User: An aspartate sits on a helix right beside a patch of leucines in my target, the plasmid stabilization system protein ParE from Methylobacteriaceae. How does my nanobody meet this site?

Target: MRLRLTRPAASQLDKVLAYLDRRNPQGARKVQQRLGAAMDLLLHHPFAGSRTARPGIRRLMARPYPYAITYQVAANEIVILGIRHTARRPQP

Starting nanobody: EVQLVESGGGLVQPGRSLTLSCAASGFHFRIYSMGWYRQAPGKQRELVAAINNDGAKYADSVKGRFTISRDNAKNSIYLQMNSLRPEDTALYYCAASFGEAFVLYWGQGTQVTVSS

The predicted pose of the binder on its target:
Amino acid sequence: MRLRLTRPAASQLDKVLAYLDRRNPQGARKVQQRLGAAMDLLLHHPFAGSRTARPGIRRLMARPYPYAITYQVAANEIVILGIRHTARRPQP
Amino acid sequence: EVQLVESGGGLVQPGRSLTLSCAASGFHFRIYSMGWYRQAPGKQRELVAAINNDGAKYADSVKGRFTISRDNAKNSIYLQMNSLRPEDTALYYCAASFGEAFVLYWGQGTQVTVSS
């Protein structure tokens, strides 16, 4: 089982970490570590995230931090589709 | 667009030194772990050196000879390679990693050849 990020997901991850690093570098490291651990969890437990309204797309919360990882399980890989702050409105 | 551009490779005699450089763009450089990997002909790609907020790590085969360094102002990492040996011959890749487990970005590589 492999894990990869789409280009939009990698960009979203970079924006999240850049924002946090400017405000609280120590906190940014903790969020980075938590997001990494969440992705490692998905490698061992691909279906740990909740189903979404979109078929085949799941969502894992990076508790205690307000970030969600959206992903899909494809043949032999986990594809990270997005990383978003949970206080933002869902998009159409 | 994310880019990692390696430079500084070449042909050198055993015992000599080389410095590799990697210039990064397109991402928030200072928050990622950066590293050098190498792949010799017929072998698997291996970590040579990595650097993050906690410091630098080295493969056993290069400890004491190679030094990784980082310049956040220039978005660059460097590999100083001293006392080069024929077994250091490889294609050397710059890499940016998320945490400890996931290389997100690879460079295209720069060839180092150590030969008489």
């Amino acid at each position: 089982m492999r894990l990869r990020l789409t280009r939009p997901a990698a960009s979203q991850l970079d924006k999240v970490l850049a924002y946090l690093d400017r405000r609280n570098p120590q906190g940014a490291r903790k969020v980075q570590q938590r997001l990494g651990a969440a992705m490692d969890l998905l490698l061992h437990h691909p279906f740990a995230g909740s189903r979404t309204a979109r078929p085949g797309i799941r969502r894992l919360m990076a508790r205690p931090y307000p970030y969600a990882i959206t992903y899909q399980v494809a043949a032999n890989e986990i594809v990270i589709l997005g990383i978003r702050h949970t206080a933002r409105r869902p998009q159409p | 667009e994310v880019q990692l551009v390696e430079s500084g490779g070449g042909l050198v005699q055993p015992g000599r030194s080389l410095t590799l450089s990697c210039a990064a763009s397109g991402f928030h450089f200072r928050i990622y772990s950066m590293g050098w990997y190498r792949q010799a002909p017929g072998k698997q790609r291996e970590l040579v050196a990595a650097i993050n907020n906690d410091g630098a790590k080295y493969a056993d085969s290069v400890k004491g000879r190679f030094t990784i360094s980082r310049d956040n102002a220039k978005n660059s990492i460097y590999l100083q390679m001293n006392s080069l040996r024929p077994e250091d011959t490889a294609l050397y890749y710059c890499a940016a990693s998320f945490g400890e487990a996931f290389v997100l970005y690879w460079g295209q590589g720069t060839q180092v050849t150590v030969s008489s």

Reply: Every structure and outcome here is a prediction, with no binding measurement behind it. Numbering runs sequentially along each chain, not by an antibody scheme.

That aspartate, target Asp14, hydrogen bonds with Tyr32 and the His28 backbone in the binder's CDR1 loop. In the same loop, His28 and Arg30 reach target Asp21, and Ile31 rests against target Leu17. In CDR3, Phe98 lies among the target's helical Leu13, Leu17, Leu35 and Met39, while Phe102 and Leu104 meet its strand residues Leu3 and Leu5.

User: What does G99F do in the binder?

Reply: It scores above the start and becomes the current lead. Gly99 in CDR3 only grazes target Gln32, whereas the phenylalanine lies against target Gln33 and Gly36. Binder Phe98 also gains a backbone hydrogen bond to Gln32. A helical glycine leaves room on the surface, which the ring plausibly fills.

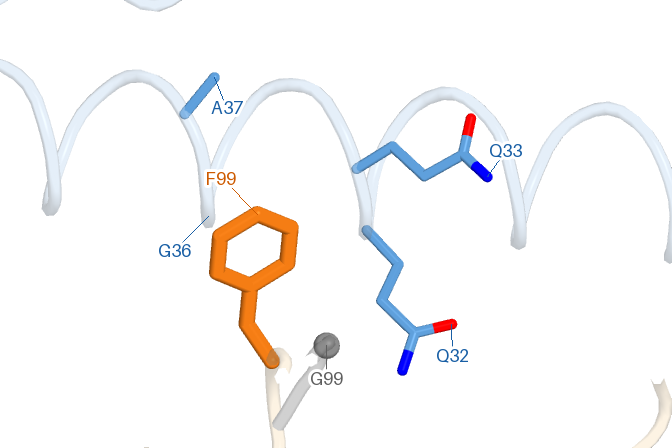
G99F is shown with the old residue in gray, the new side chain in orange, and target Gln32, Gln33, Gly36 and Ala37 in blue. Dashes in these pictures mark polar contacts in a single prediction; a bond that most other predictions lack is treated as absent in the text.

User: And F102N on top of that?

Reply: This mutant scores below the current lead. Binder Phe102 touches target Met39 and Leu43, while asparagine instead hydrogen bonds to the backbone of target Leu3. Binder Phe98 also loses target Gly36 and Met39, though Phe99 picks up the latter. The polar bond apparently does not repay the lost hydrophobic contact.

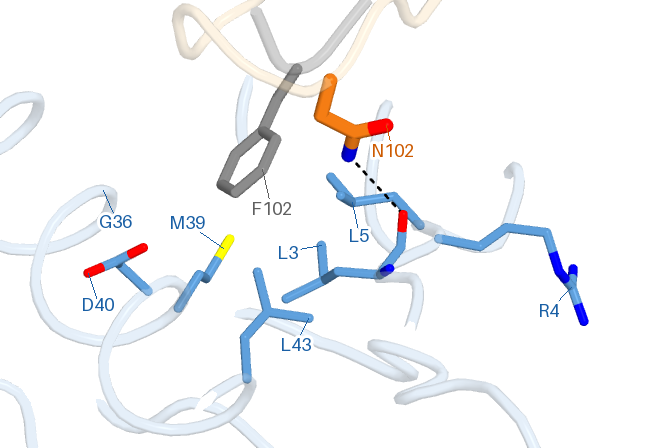
F102N is shown with target Leu3, Met39 and Leu43.

User: How does I31E fare?

Reply: It scores far below the current lead. Binder Ile31 lies against target Leu17 and Asp21, with a backbone hydrogen bond to target Gln32. The mutant cannot be placed reliably, so I can only infer that a carboxylate is unwelcome between a leucine and another acid.

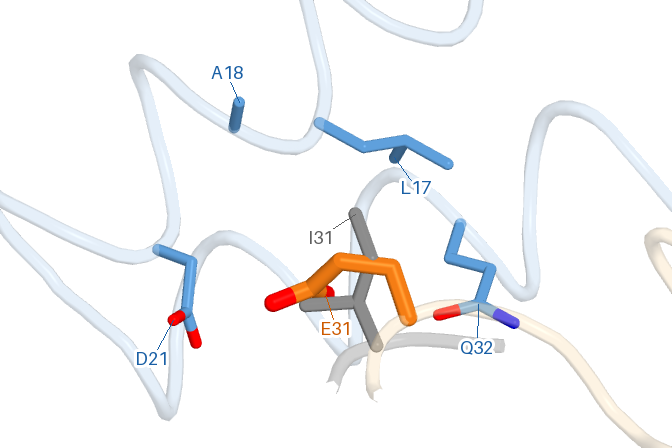
I31E is shown with target Leu17, Asp21 and Gln32.

User: What about F99Q together with L104Q?

Reply: The pair scores far below the current lead, and its binding arrangement is uncertain. Binder Phe99 covers target Gln33 and Gly36, and binder Leu104 meets target Leu5. Polar amides probably replace those nonpolar surfaces poorly, but neither substitution can be blamed alone.

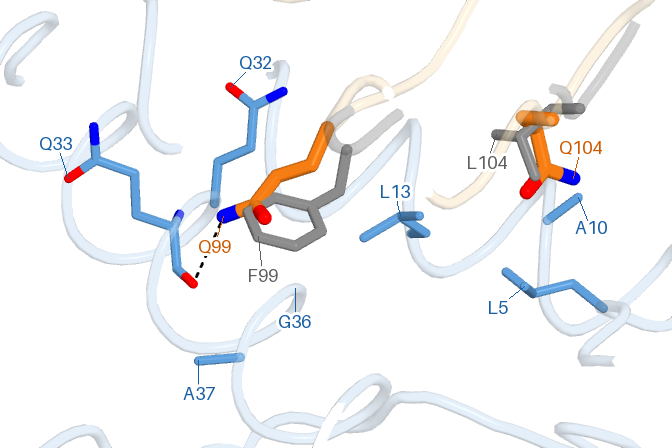
F99Q and L104Q are shown with target Leu5, Gln33 and Gly36.

User: What happens with F98R?

Reply: It scores far below the current lead. Binder Phe98 occupies the patch around target Leu13, Leu17, Leu35 and Met39, and no dependable complex emerges with arginine. Burying a charge among those hydrocarbon-rich side chains is likely costly.

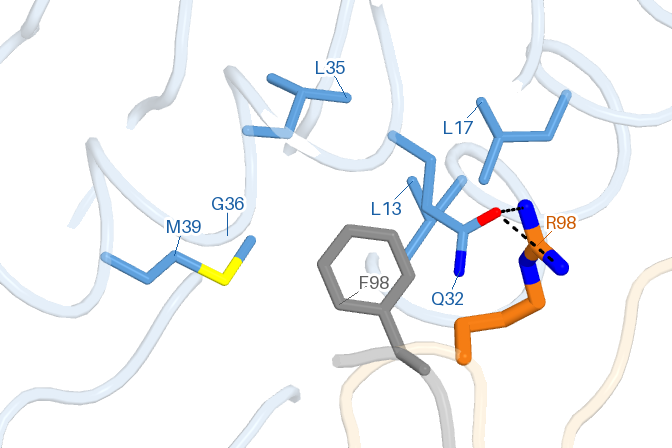
F98R is shown with target Leu13, Leu17, Leu35 and Met39.

User: And H28T with L104D?

Reply: Together they score far below the current lead, with no trustworthy placement. Threonine replaces a histidine that touches target Ala18 and hydrogen bonds to target Asp21, while aspartate puts a charge where the binder meets target Leu5. Either could be responsible.

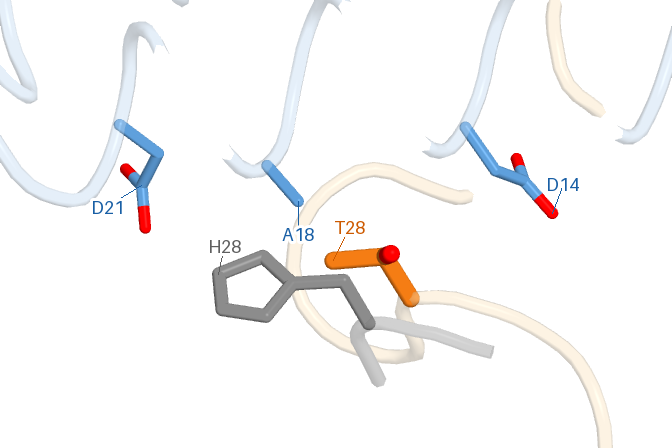
H28T is shown with target Asp14, Ala18 and Asp21.

User: What does F98L do?

Reply: It scores above the current lead and is carried forward with G99F. Leucine keeps target Leu13, Leu17 and the backbone hydrogen bond to Gln32, but no longer reaches Leu35, Gly36 or Met39. Binder Phe99 gains target Leu13, binder His28 shifts from target Asp21 toward Asp14, and binder Ile31 loses its backbone bond. Perhaps the smaller hydrophobe lets the neighbouring ring settle further into the patch.

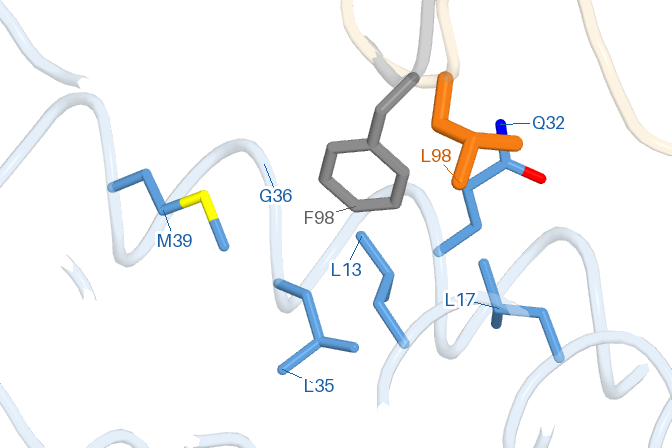
F98L is shown with target Leu13, Leu17, Gln32 and Met39.

User: And L98T at that same position?

Reply: Threonine scores far below the current lead. It retains target Leu17 and the backbone bond to Gln32 but loses Leu13, and binder Phe99 comes away from Gln32. Binder His28 and Ile31 recover their earlier contacts. A short, partly polar side chain seems inadequate for the target's leucine pair.

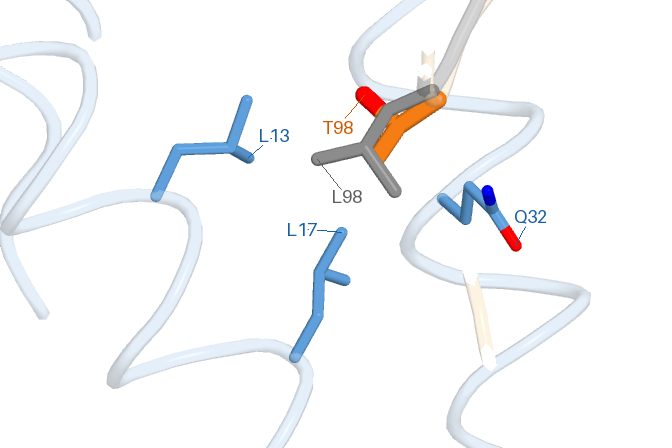
L98T is shown with target Leu13, Leu17 and Gln32.

User: How about A101G with F102I?

Reply: This mutant scores above the current lead and replaces it. Binder position 101 has no persistent target contact before or after. Ile102 touches only target Leu3, where phenylalanine also reaches Leu5 and Met39. Meanwhile, binder Tyr105 gains target Ala10, and binder His28 swings back to target Asp21. The loop may sit more comfortably, though the credit cannot be divided between the substitutions.

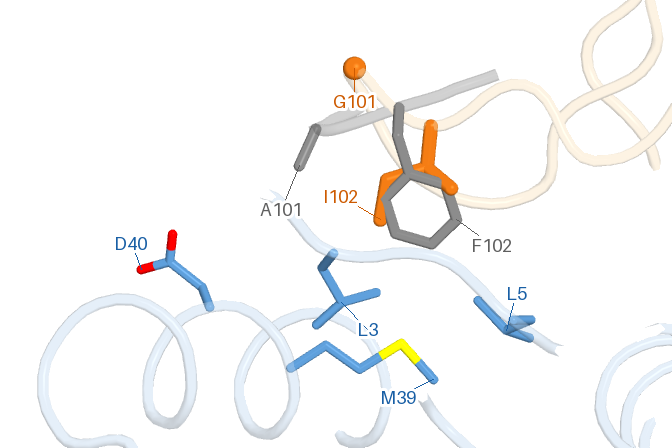
A101G and F102I are shown with target Leu3, Leu5 and Met39.

User: What comes of R30K with Y32F?

Reply: They score far below the current lead. Lysine preserves the salt bridge to target Asp21, and binder Leu104 gains target Ala10. Phenylalanine still touches target Asp14 but cannot hydrogen bond to it. That lost bond is a suspect, although this pair cannot establish it.

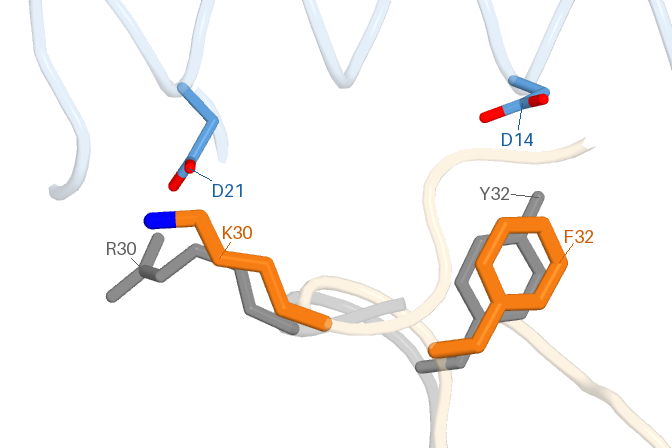
R30K and Y32F are shown with target Asp14 and Asp21.

User: And Y32F alone?

Reply: It too scores far below the current lead, so removing the hydroxyl is enough. The ring stays against target Asp14 without the hydrogen bond, and binder Leu104 loses target Leu5. A carboxylate partly covered by a ring probably needs a donor to make up for displaced water.

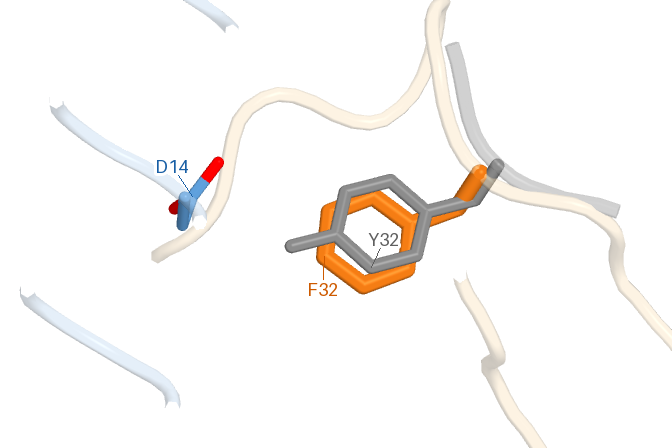
Y32F is shown with target Asp14.

User: What about H28I?

Reply: The mutant scores far below the current lead. Binder His28 lies along target Ala18, Asp21 and Arg22, hydrogen bonding to Asp21 and, through its backbone, to Asp14. With isoleucine the complex is unresolved, possibly because a branched hydrocarbon cannot supply the side-chain bond.

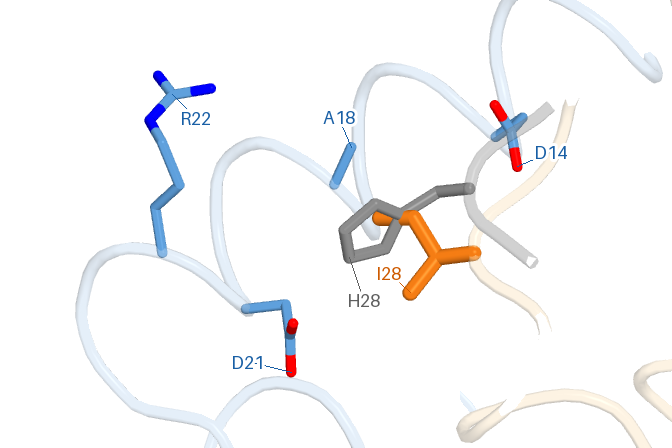
H28I is shown with target Asp14, Ala18, Asp21 and Arg22.

User: How does I31Y compare?

Reply: Tyrosine scores far below the current lead. It keeps isoleucine's contact with target Asp21 but loses Leu17. Binder Arg30 loses its salt bridge and His28 its close fit against Asp21, although Ile102 gains target Met39. The bulky ring appears to unsettle its CDR1 neighbours.

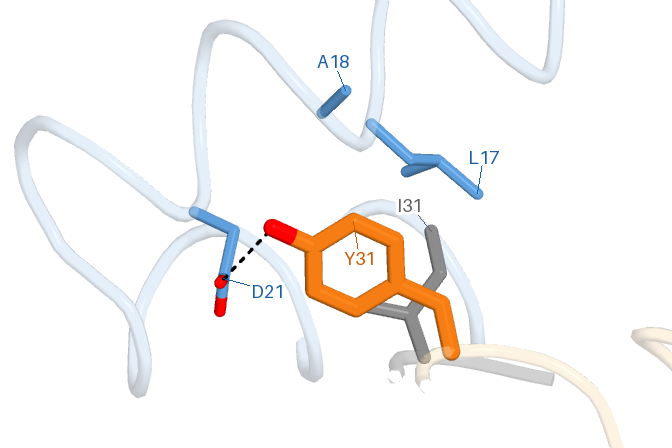
I31Y is shown with target Leu17, Ala18 and Asp21.

User: And Y32R combined with L98K?

Reply: That combination scores far below the current lead and yields no reliable bound structure. It removes the tyrosine bonded to target Asp14 and the leucine against target Leu13 and Leu17. Arginine could pair with an aspartate in principle, but nothing supports that here, and lysine probably suits the leucines poorly.

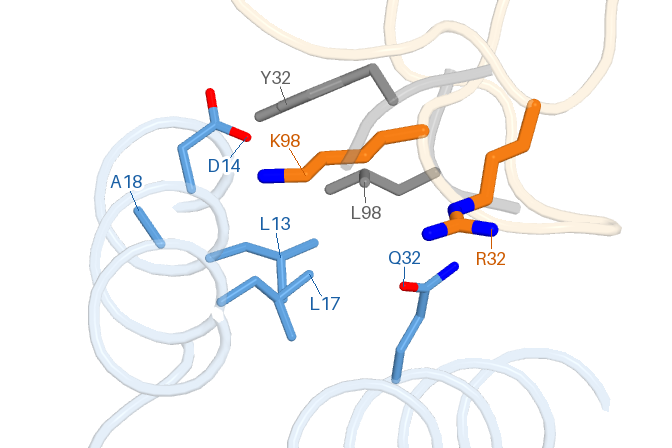
Y32R and L98K are shown with target Leu13, Asp14 and Leu17.

User: What does F27Y do?

Reply: It scores below the current lead. Either ring only brushes target Asp14, and binder His28 loses its close fit against target Asp21. The contacts do not clearly explain the drop.

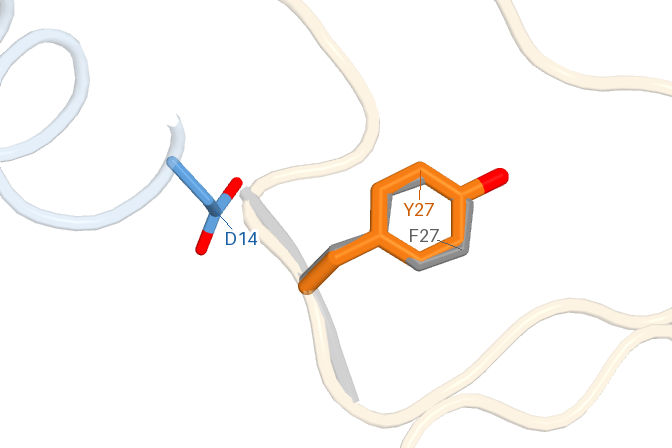
F27Y is shown with target Asp14.

User: What about R30N with Y105T?

Reply: The pair scores below the current lead. Neither new residue keeps a lasting contact, so the salt bridge to target Asp21 and the ring's contact with target Ala10 both disappear. Binder His28 shifts from Asp21 toward target Asp14, and binder Ile31 gains target Ala18. Both replacements may be too short, but their separate costs are unknown.

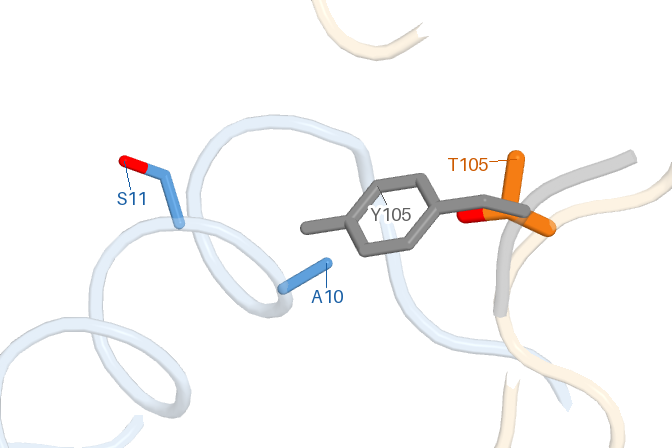
Y105T is shown with target Ala10 and Ser11.

User: How does F99Y fare?

Reply: It scores far below the current lead. By now binder Phe99 nestles among target Leu13, Gln32, Leu35, Gly36 and Met39, whereas tyrosine touches only Gln33. Binder Leu98 also loses target Leu17, despite gains at binder Ile31 and Asn53. The hydroxyl likely cannot be accommodated in this mostly nonpolar pocket, displacing the ring.

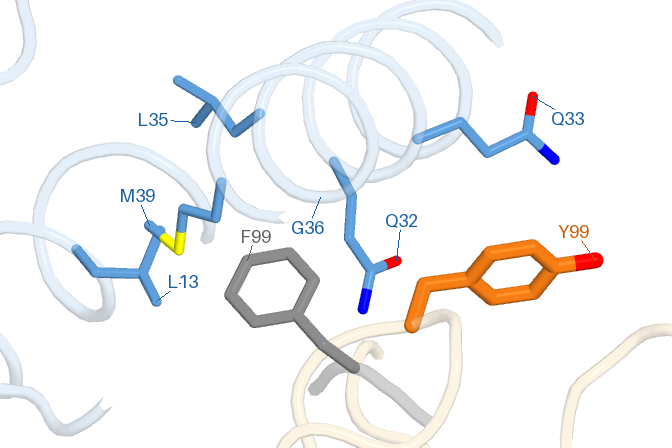
F99Y is shown with target Leu13, Gln33, Leu35 and Met39.

User: And L98V with Y105F?

Reply: This mutant scores below the current lead. Valine keeps target Leu13, Leu17 and the backbone bond, and also leans on target Gln32. Phenylalanine keeps target Ala10, which binder Leu104 now touches too. These contacts explain neither the decline nor which substitution causes it.

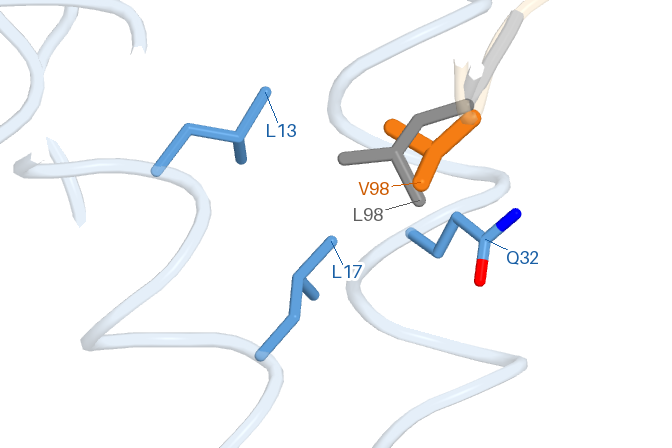
L98V is shown with target Leu13, Leu17 and Gln32.

User: What happens with Y32K?

Reply: Lysine scores far below the current lead, with no convincing placement on the target. Binder Tyr32 offers target Asp14 both a ring and a hydroxyl, and a flexible positive side chain is apparently no substitute.

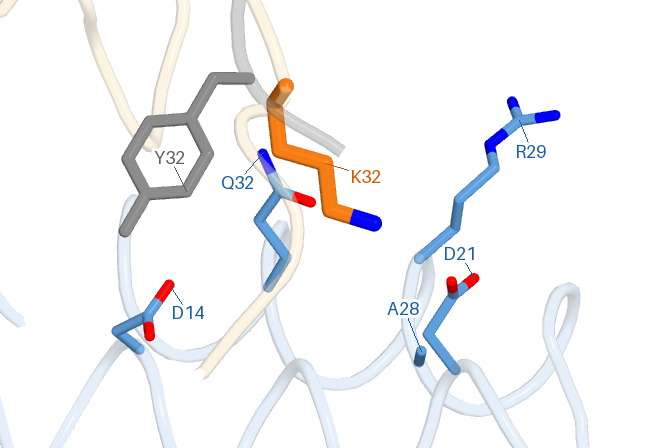
Y32K is laid onto the earlier design's pose, with target Asp14, Asp21 and Gln32.

User: Which design comes out best, and what does this target want from a binder?

Reply: The best carries F98L, G99F, A101G and F102I. It scores far above the start, and its interface is confidently predicted.

Its sequence: EVQLVESGGGLVQPGRSLTLSCAASGFHFRIYSMGWYRQAPGKQRELVAAINNDGAKYADSVKGRFTISRDNAKNSIYLQMNSLRPEDTALYYCAASLFEGIVLYWGQGTQVTVSS

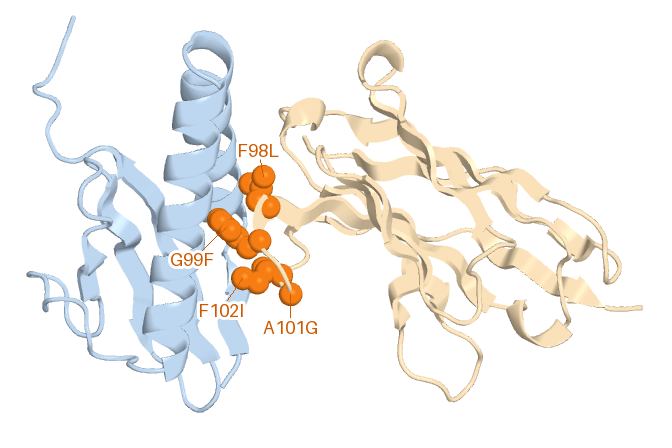
The whole final complex is shown with the target in pale blue, the binder in pale orange, and side chains that differ from the start as orange spheres.

In the binder's CDR1, the predictions favor well-placed partners for the target's aspartates: Tyr32 with its hydroxyl for Asp14, and His28 for Asp21. A positive residue at 30 also pairs with Asp21, though its contribution is never isolated. Position 31 does best with isoleucine, a compact hydrophobe against target Leu17, and position 27 with phenylalanine over tyrosine.

In CDR3, they favor leucine at 98 against target Leu13 and Leu17, beside phenylalanine at 99 reaching target Leu35, Gly36 and Met39. Binder Ile102, Leu104 and Tyr105 extend the nonpolar contact to target Leu3, Leu5 and Ala10, respectively, although support for these residues, and for Gly101, comes mostly from paired substitutions.

For predicted binding, avoid charge at binder positions 31 and 98, and polar replacements at 98, 99 and 102. Treat even phenylalanine and tyrosine as different choices: the hydroxyl is favored at 32, where it meets an aspartate, and disfavored at 99, where the surroundings are mostly nonpolar.